# Mutational analysis of a nanobody against 5-formyltetrahydrofolate cyclo-ligase

Target, from Bacillota: MDKFEARRAARAAQSKMSERERKQADEAISAYVLALAECVEGAVCLYSPLEDEADVSAATRELIAAGRKVFLPVMREGGIKLVQVGARSRFKSGAYGILEPQGEEVAPRDADIALCITPLVAFTSRGGRVGRGKGCYDAFFAQCPCLRAGAAYACRYVRGVRLEAHDVPLDAVITQNGILKAEEIE

Starting nanobody (VHH): QVQLVETGGGLVQTGGSLRLSCKASGRTDVILMMGWFRQAPGKERDFVAKIQVFRGVETYADSVKGRFTISRDNASNMVYLLMNNLKPEDTAVYYCAAKANVKGLLSRLSGFDYWGQGTQVTVSS

Predicted starting complex, target first:
């Protein structure tokens, strides 16, 4: 199965989730994000969720409240830049419809990120990541040797997806059912 | 539910070496981090070393850096603490600990969920 087919299959599977199921999954995913963050010292990069992505906003708020250094991505022509966020951060609509924090923008290599929580369109065996097809996170990971964890609803798993050499695998995938170690995903 | 059992404690001379072992059993698939702590008589429990499951990143207390090595064997679900150049102040009960992937209330940073019963290490002059 190619990545285009995987994205379609994952979208179809998610369309079957009720609003209640999504809300419960979002809460569980944030709790597991926090559990993983406790195992990793240093700055954490999360994301501003799109409508169809797992909503990790609760984890972002809790990490900030705990005094953790937290970054969110902003989309720029040269790739992803990062903005450190706090309780009083302001946001505006940016490229690709993503809510982006206002503030000083830094290159990923300068933010000293220890853990990155990335959105997924689909995931496959051994932590294979399928994104939206823009290559932004693959370029980001080239600059930032961090622990890579994807956040997604469990139904975004798609078996047998063909990946390319430049596709950077995850170390973990977080779903409402727990933290999956990439090497254990079939 | 995770069970942790320490072995390898004992009496050793100053300057000597000892290797502690910790066997994890039960739901070992949920373990994210393992570590060692120690408690000397009349003192609070102190951090010694920890190791991440994902990337194997090791962290040590300043008092043991360069003398102690933590390691993990995935196949056997074992974590080890190799202690070299032991000093009388290393005398303590050593505890194995694990942080697991648990749901529920949000955790505080630096929490460990499971603990062993401990093994005594005594360093004589």
């Amino acid at each position: 199965m190619d990545k285009f087919e995987a994205r379609r299959a994952a979208r179809a599977a998610q369309s079957k989730m009720s609003e209640r199921e999504r809300k419960q999954a979002d809460e569980a995913i944030s709790a597991y994000v926090l559990a993983l963050a406790e195992c990793v010292e240093g700055a954490v990069c999360l994301y501003s969720p799109l409508e169809d992505e797992a909503d990790v906003s609760a984890a972002t708020r809790e990490l900030i409240a705990a005094g953790r250094k937290v970054f969110l991505p902003v989309m720029r022509e040269g790739g992803i830049k990062l903005v450190q966020v706090g309780a009083r951060s302001r946001f505006k609509s940016g490229a690709y419809g993503i809510l982006e924090p206002q503030g000083e923008e830094v290159a990923p290599r300068d933010a000293d990120i220890a853990l990155c929580i990335t959105p997924l369109v689909a995931f496959t065996s051994r932590g294979g990541r399928v994104g939206r097809g823009k290559g932004c996170y693959d370029a980001f990971f080239a600059q930032c040797p961090c622990l890579r964890a994807g956040a997604a609803y469990a139904c975004r798993y798609v078996r047998g997806v063909r990946l390319e050499a430049h596709d950077v695998p995850l170390d973990a995938v977080i779903t409402q059912n727990g933290i999956l170690k990439a090497e254990e995903i079939e | 539910q995770v069970q942790l059992v320490e072995t390898g404690g004992g009496l050793v001379q100053t300057g000597g070496s000892l290797r502690l072992s910790c066997k994890a059993s039960g739901r070992t698939d949920v373990i994210l981090m393992m570590g060692w702590f120690r408690q000397a008589p009349g003192k609070e429990r102190d951090f010694v070393a920890k190791i991440q499951v994902f990337r194997g990143v090791e962290t040590y207390a300043d008092s043991v850096k360069g003398r102690f090595t933590i390691s993990r064997d995935n196949a056997s679900n074992m974590v080890y603490l190799l202690m070299n150049n032991l000093k009388p102040e290393d005398t303590a009960v050593y505890y194995c600990a694990a942080k697991a992937n648990v749901k529920g209330l949000l955790s505080r940073l630096s929490g460990f969920d499971y603990w062993g019963q401990g093994t005594q290490v005594t360093v004589s002059s």

The site on the target combines a helix bearing Tyr32, Glu38 and Cys39, strand residues Leu147, Ile179 and Lys181, and the acidic loop residues Glu41 and Asp171. All three nanobody CDR loops touch it at the start. Numbering is sequential along each chain.

All structures and binding effects described here are computed, not measured. Each design is compared with the parent sequence, meaning the best one so far.

## D29S/M33A/S110R

In CDR1, Asp29 hydrogen-bonds through its backbone to target Lys181, and Met33 rests on target Cys39. CDR3 Ser110 grazes target Glu38. The modelled interface improves, and this design becomes the parent sequence.

Binder Ser29 and Ala33 keep the old contacts, while Arg110 adds a backbone hydrogen bond to target Glu38. Among other shifts, binder Lys50 gains a hydrogen bond to the target backbone and binder Gln52 loses one. Added positive charge may suit the acidic site, but no single mutation can be credited.

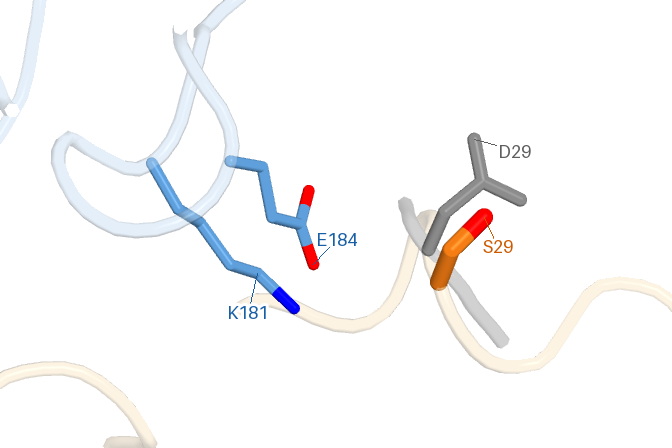
D29S beside target Lys181 and Glu184, with the old side chain gray, the new one orange and target residues blue. The close-ups each come from a single predicted structure, whose polar contacts are dashed; the discussion ignores those that don't recur across predictions.

## S29Q/A33S/F54P

Binder Ser29 and Ala33 contact target Lys181 and Cys39, respectively, and CDR2 Phe54 lies against target Leu36, Leu147, Ala172 and Lys181. The design is predicted to bind far worse and is discarded. It has no reliable pose. Proline may forfeit the aromatic packing and distort the loop, although its effect is not isolated.

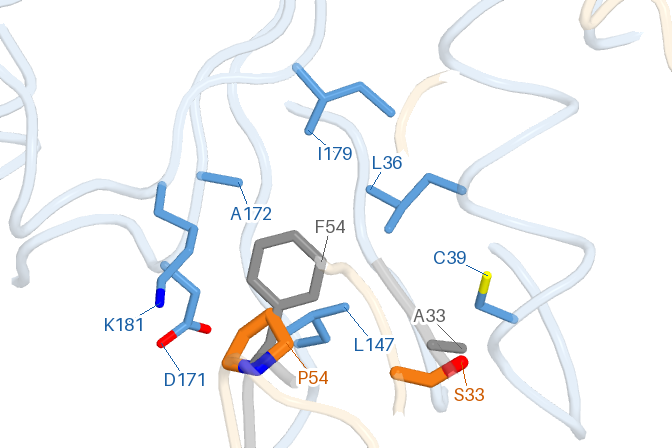
F54P and A33S with target Leu36, Cys39, Leu147, Ala172 and Lys181.

## I31D/L32I/A33G

In CDR1, the Ile31 backbone bonds to target Lys181, Leu32 touches target Cys39 and Ile179, and Ala33 also meets that cysteine. Predicted binding deteriorates sharply, so the parent sequence stays. The nanobody cannot be placed with confidence. The new charge, altered branching and more flexible backbone could each contribute.

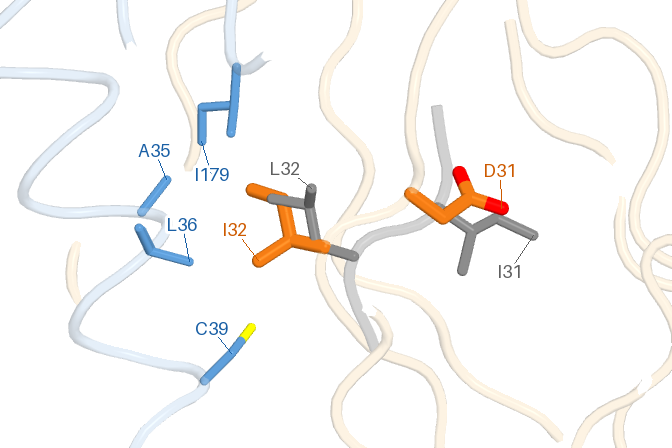
L32I and I31D with target Ala35, Leu36, Cys39 and Ile179.

## G104D

CDR3 Gly104 shares a backbone-to-backbone hydrogen bond with target Ala31. Aspartate is predicted to impair binding severely and is not kept. It only brushes Ala31, and binder Leu106 and Leu109 lose contacts along the target helix. This close approach probably leaves little room for a side chain.

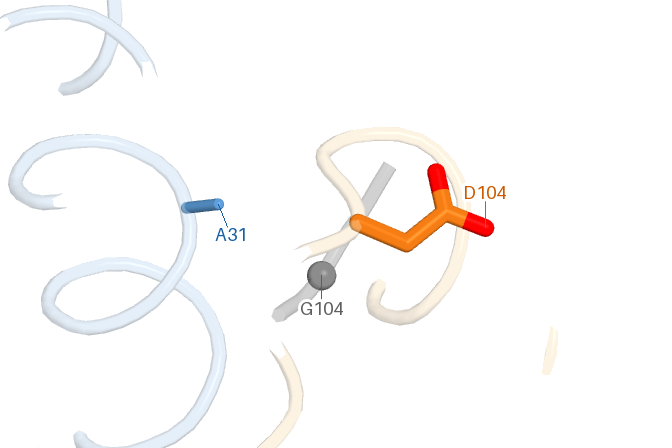
G104D beside target Ala31.

## N101W/L106T/R110N

In CDR3, Asn101 hydrogen-bonds to the backbone of target Ile179, Leu106 lies on target Glu27, Ser30 and Ala31, and the Arg110 backbone bonds to target Glu38. The combination is predicted to bind much worse and is dropped. No dependable pose emerges. Replacing a small hydrogen-bonding residue with bulky tryptophan is one possible cause among the three changes.

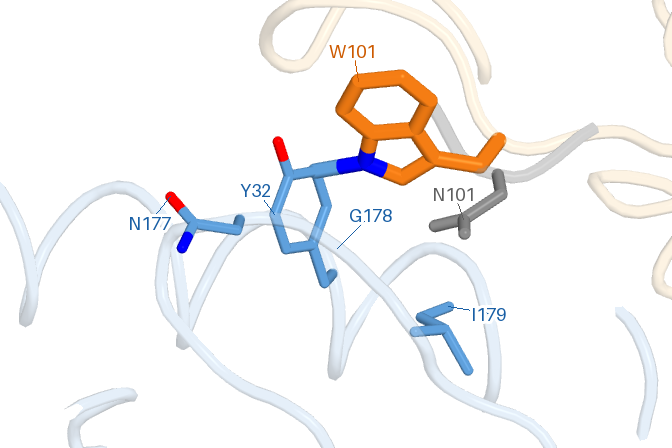
N101W with target Tyr32, Asn177, Gly178 and Ile179.

## L109S

CDR3 Leu109 sits against target Leu34 and Glu38. With serine, predicted binding is far worse, and leucine stays. The binding pose becomes uncertain after this one mutation, suggesting that leucine is a hydrophobic anchor that a small polar residue cannot replace.

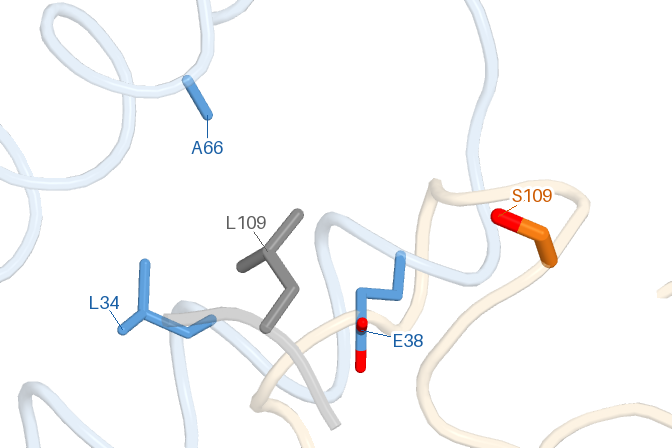
L109S laid onto the parent's pose, with target Leu34, Glu38 and Ala66.

## K103L

CDR3 Lys103 lies along target Ala28, Ala31 and Tyr32. The modelled interface deteriorates, and the mutation is rejected. Leucine retains the contacts with Ala28 and Tyr32 but not Ala31, and binder Leu106 leaves target Ser30. A shorter, branched chain may follow this helix less well.

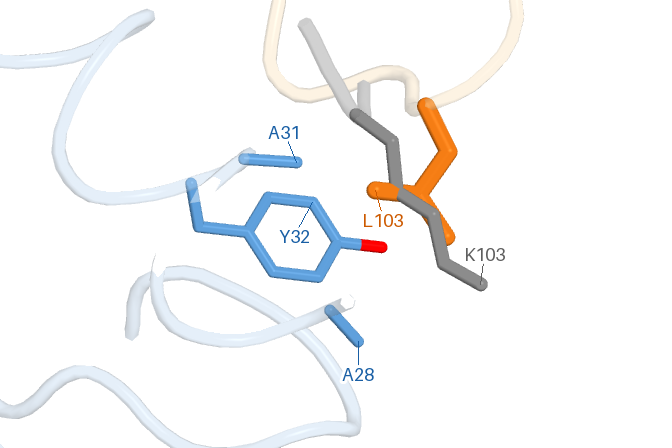
K103L with target Ala28, Ala31 and Tyr32.

## Q52V

CDR2 Gln52 makes only glancing contact with target Cys39, Val40 and Leu147. Valine is predicted to improve binding and enters the parent sequence. It packs against target Cys39, while binder Lys50 settles onto target Cys39 and Val40, and binder Phe54 exchanges target Leu147 for Asp171. A compact nonpolar residue appears to fit this hydrophobic patch better than a loosely held amide.

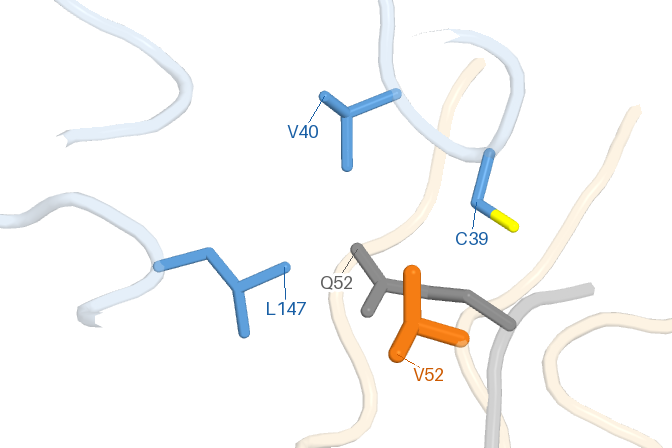
Q52V with target Cys39, Val40 and Leu147.

## K103L in the Val52 background

In the new parent sequence, Lys103 still touches target Ala28, Ala31 and Tyr32. The leucine design is again predicted to bind worse and is set aside. It loses target Ala31 as before, and binder Lys50 loses target Val40. The preference for lysine thus holds in both backgrounds.

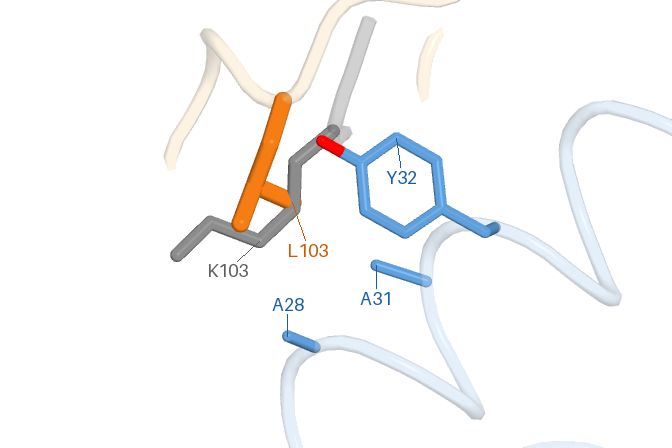
K103L beside target Ala28, Ala31 and Tyr32.

## V53Y

CDR2 Val53 scarcely reaches target Lys181. Tyrosine is predicted to impair binding, so valine remains. The larger ring finds no stable partner on the target, and the contacts offer little explanation for the decline.

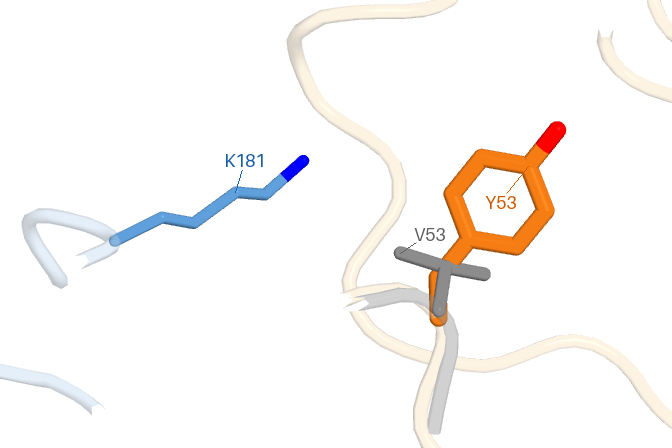
V53Y with target Lys181.

## K99W

CDR3 Lys99 packs against target Ala35, Glu38 and Cys39 and forms a salt bridge with the glutamate. The modelled interface deteriorates greatly, and the parent sequence stands. Tryptophan still touches Glu38 and Cys39, but the salt bridge and Ala35 contact vanish, and binder Lys50 loses packing. Both lost charge and added bulk probably matter.

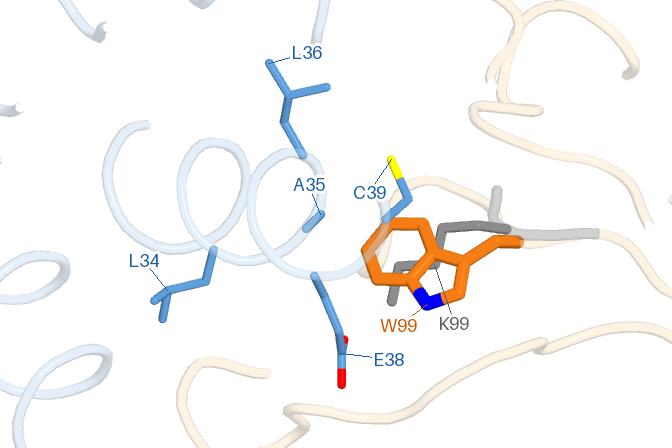
K99W with target Leu34, Ala35, Leu36, Glu38 and Cys39.

## I31R

CDR1 Ile31 engages target Lys181 through a backbone hydrogen bond. The arginine design is predicted to bind far worse and is discarded. Arg31 holds no steady target contact, and binder Ser29 also loses its bond to Lys181. The isoleucine side chain may support the loop shape that presents both backbone groups.

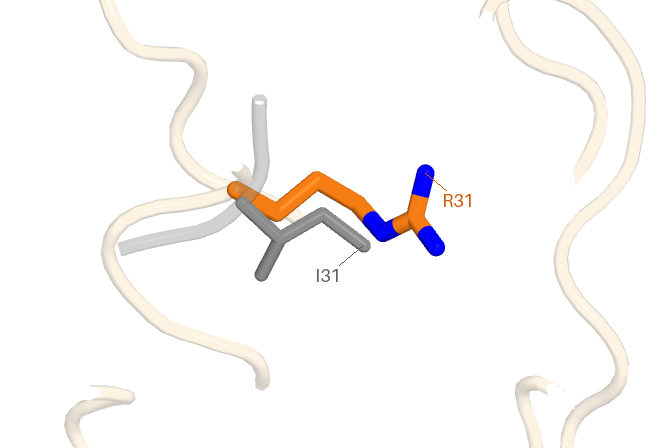
I31R, with no target residue close enough to be drawn.

## R55K

CDR2 Arg55 forms a salt bridge with target Asp171, touches target Leu147 and bonds to the backbone of target Cys146, all near the like charge of target Arg148. Lysine is predicted to improve binding and is carried forward. It keeps the salt bridge and packing, remains near Arg148 and loses the hydrogen bond, so the contacts do not explain the gain.

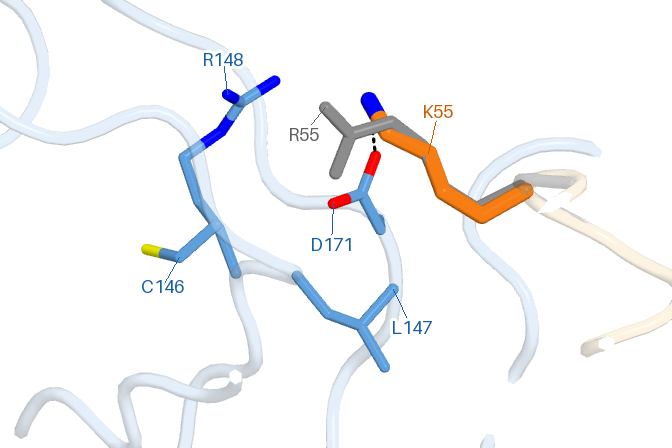
R55K with target Cys146, Leu147, Arg148 and Asp171.

## A33N/K99H/K103L

Binder Ala33 touches target Cys39, binder Lys99 pairs with target Glu38, and binder Lys103 now rests on target Ala28 and Tyr32. The modelled interface deteriorates sharply, and none of the mutations is kept. Asn33 and Leu103 preserve their predecessors' contacts, whereas His99 only skims the helix. The lost salt bridge is a plausible cause, consistent with K99W, although K103L is also unfavorable alone.

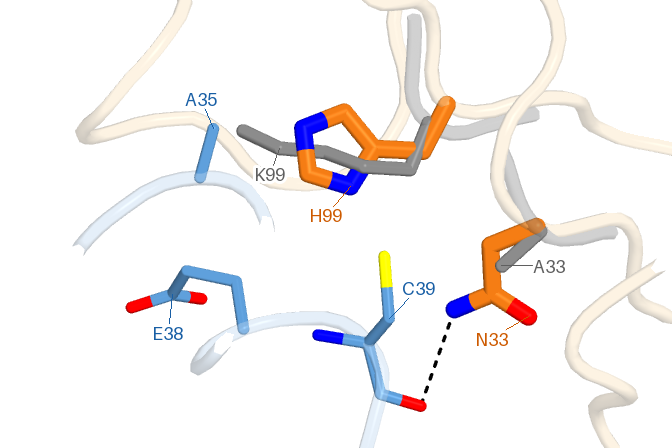
K99H and A33N with target Ala35, Glu38 and Cys39.

## K55N

CDR2 Lys55 lies against target Leu147 and forms a salt bridge with target Asp171. Asparagine is predicted to impair binding severely and is rejected. It retains only a faint contact with Leu147. Since arginine and lysine both reach Asp171, this position probably needs length and positive charge.

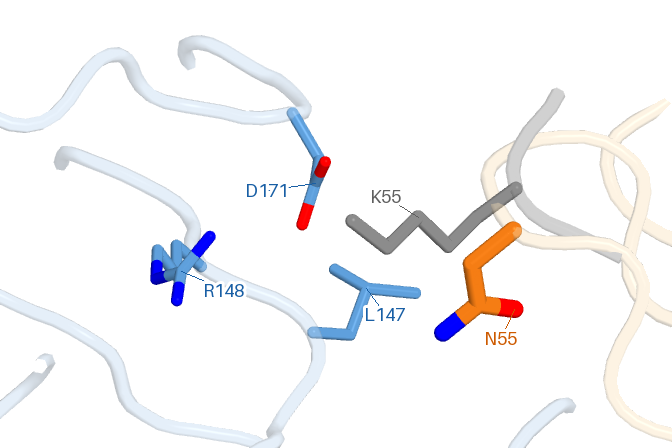
K55N with target Leu147, Arg148 and Asp171.

## D29S/M33A/Q52V/R55K/S110R

The best design overall carries these five mutations. It is predicted to bind far better than the starting nanobody, and its interface is modelled with confidence.

Final sequence: QVQLVETGGGLVQTGGSLRLSCKASGRTSVILAMGWFRQAPGKERDFVAKIVVFKGVETYADSVKGRFTISRDNASNMVYLLMNNLKPEDTAVYYCAAKANVKGLLSRLRGFDYWGQGTQVTVSS

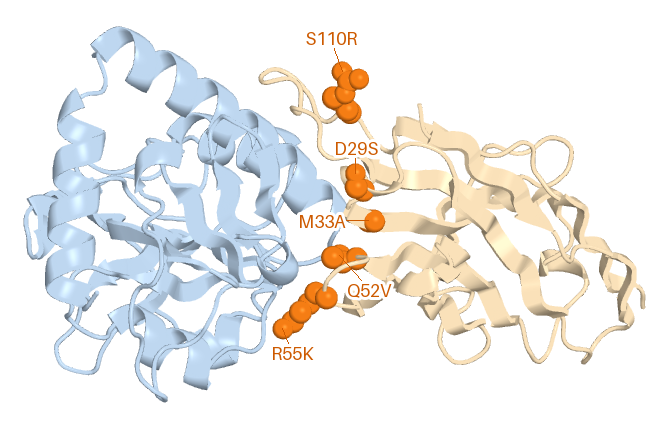
The final complex, with the target pale blue, the binder pale orange and side chains that differ from the start as orange spheres.

## What the target favors in a binder

The predictions favor long, positive side chains facing the target's acids: binder Lys99 at Glu38, Lys55 at Asp171 and Lys50, which is never mutated, at Glu41. They also favor fitted nonpolar packing, with binder Val52 on target Cys39 and binder Leu109 on target Leu34, Glu38 and Ala66. Binder Leu32 and Phe54 add packing and Asn101 a hydrogen bond, though these are tested only in combinations. Backbone hydrogen bonds link binder positions 29 and 31 to target Lys181, and 110 and 111 to target Glu38.

On the binder, the predictions argue for keeping isoleucine at 31, valine at 53, lysine at 103 and glycine at 104. They disfavor removing the charge at 55 or 99, placing a small polar residue at 109, and introducing charged side chains at 31 or 104, where the backbone makes the contact.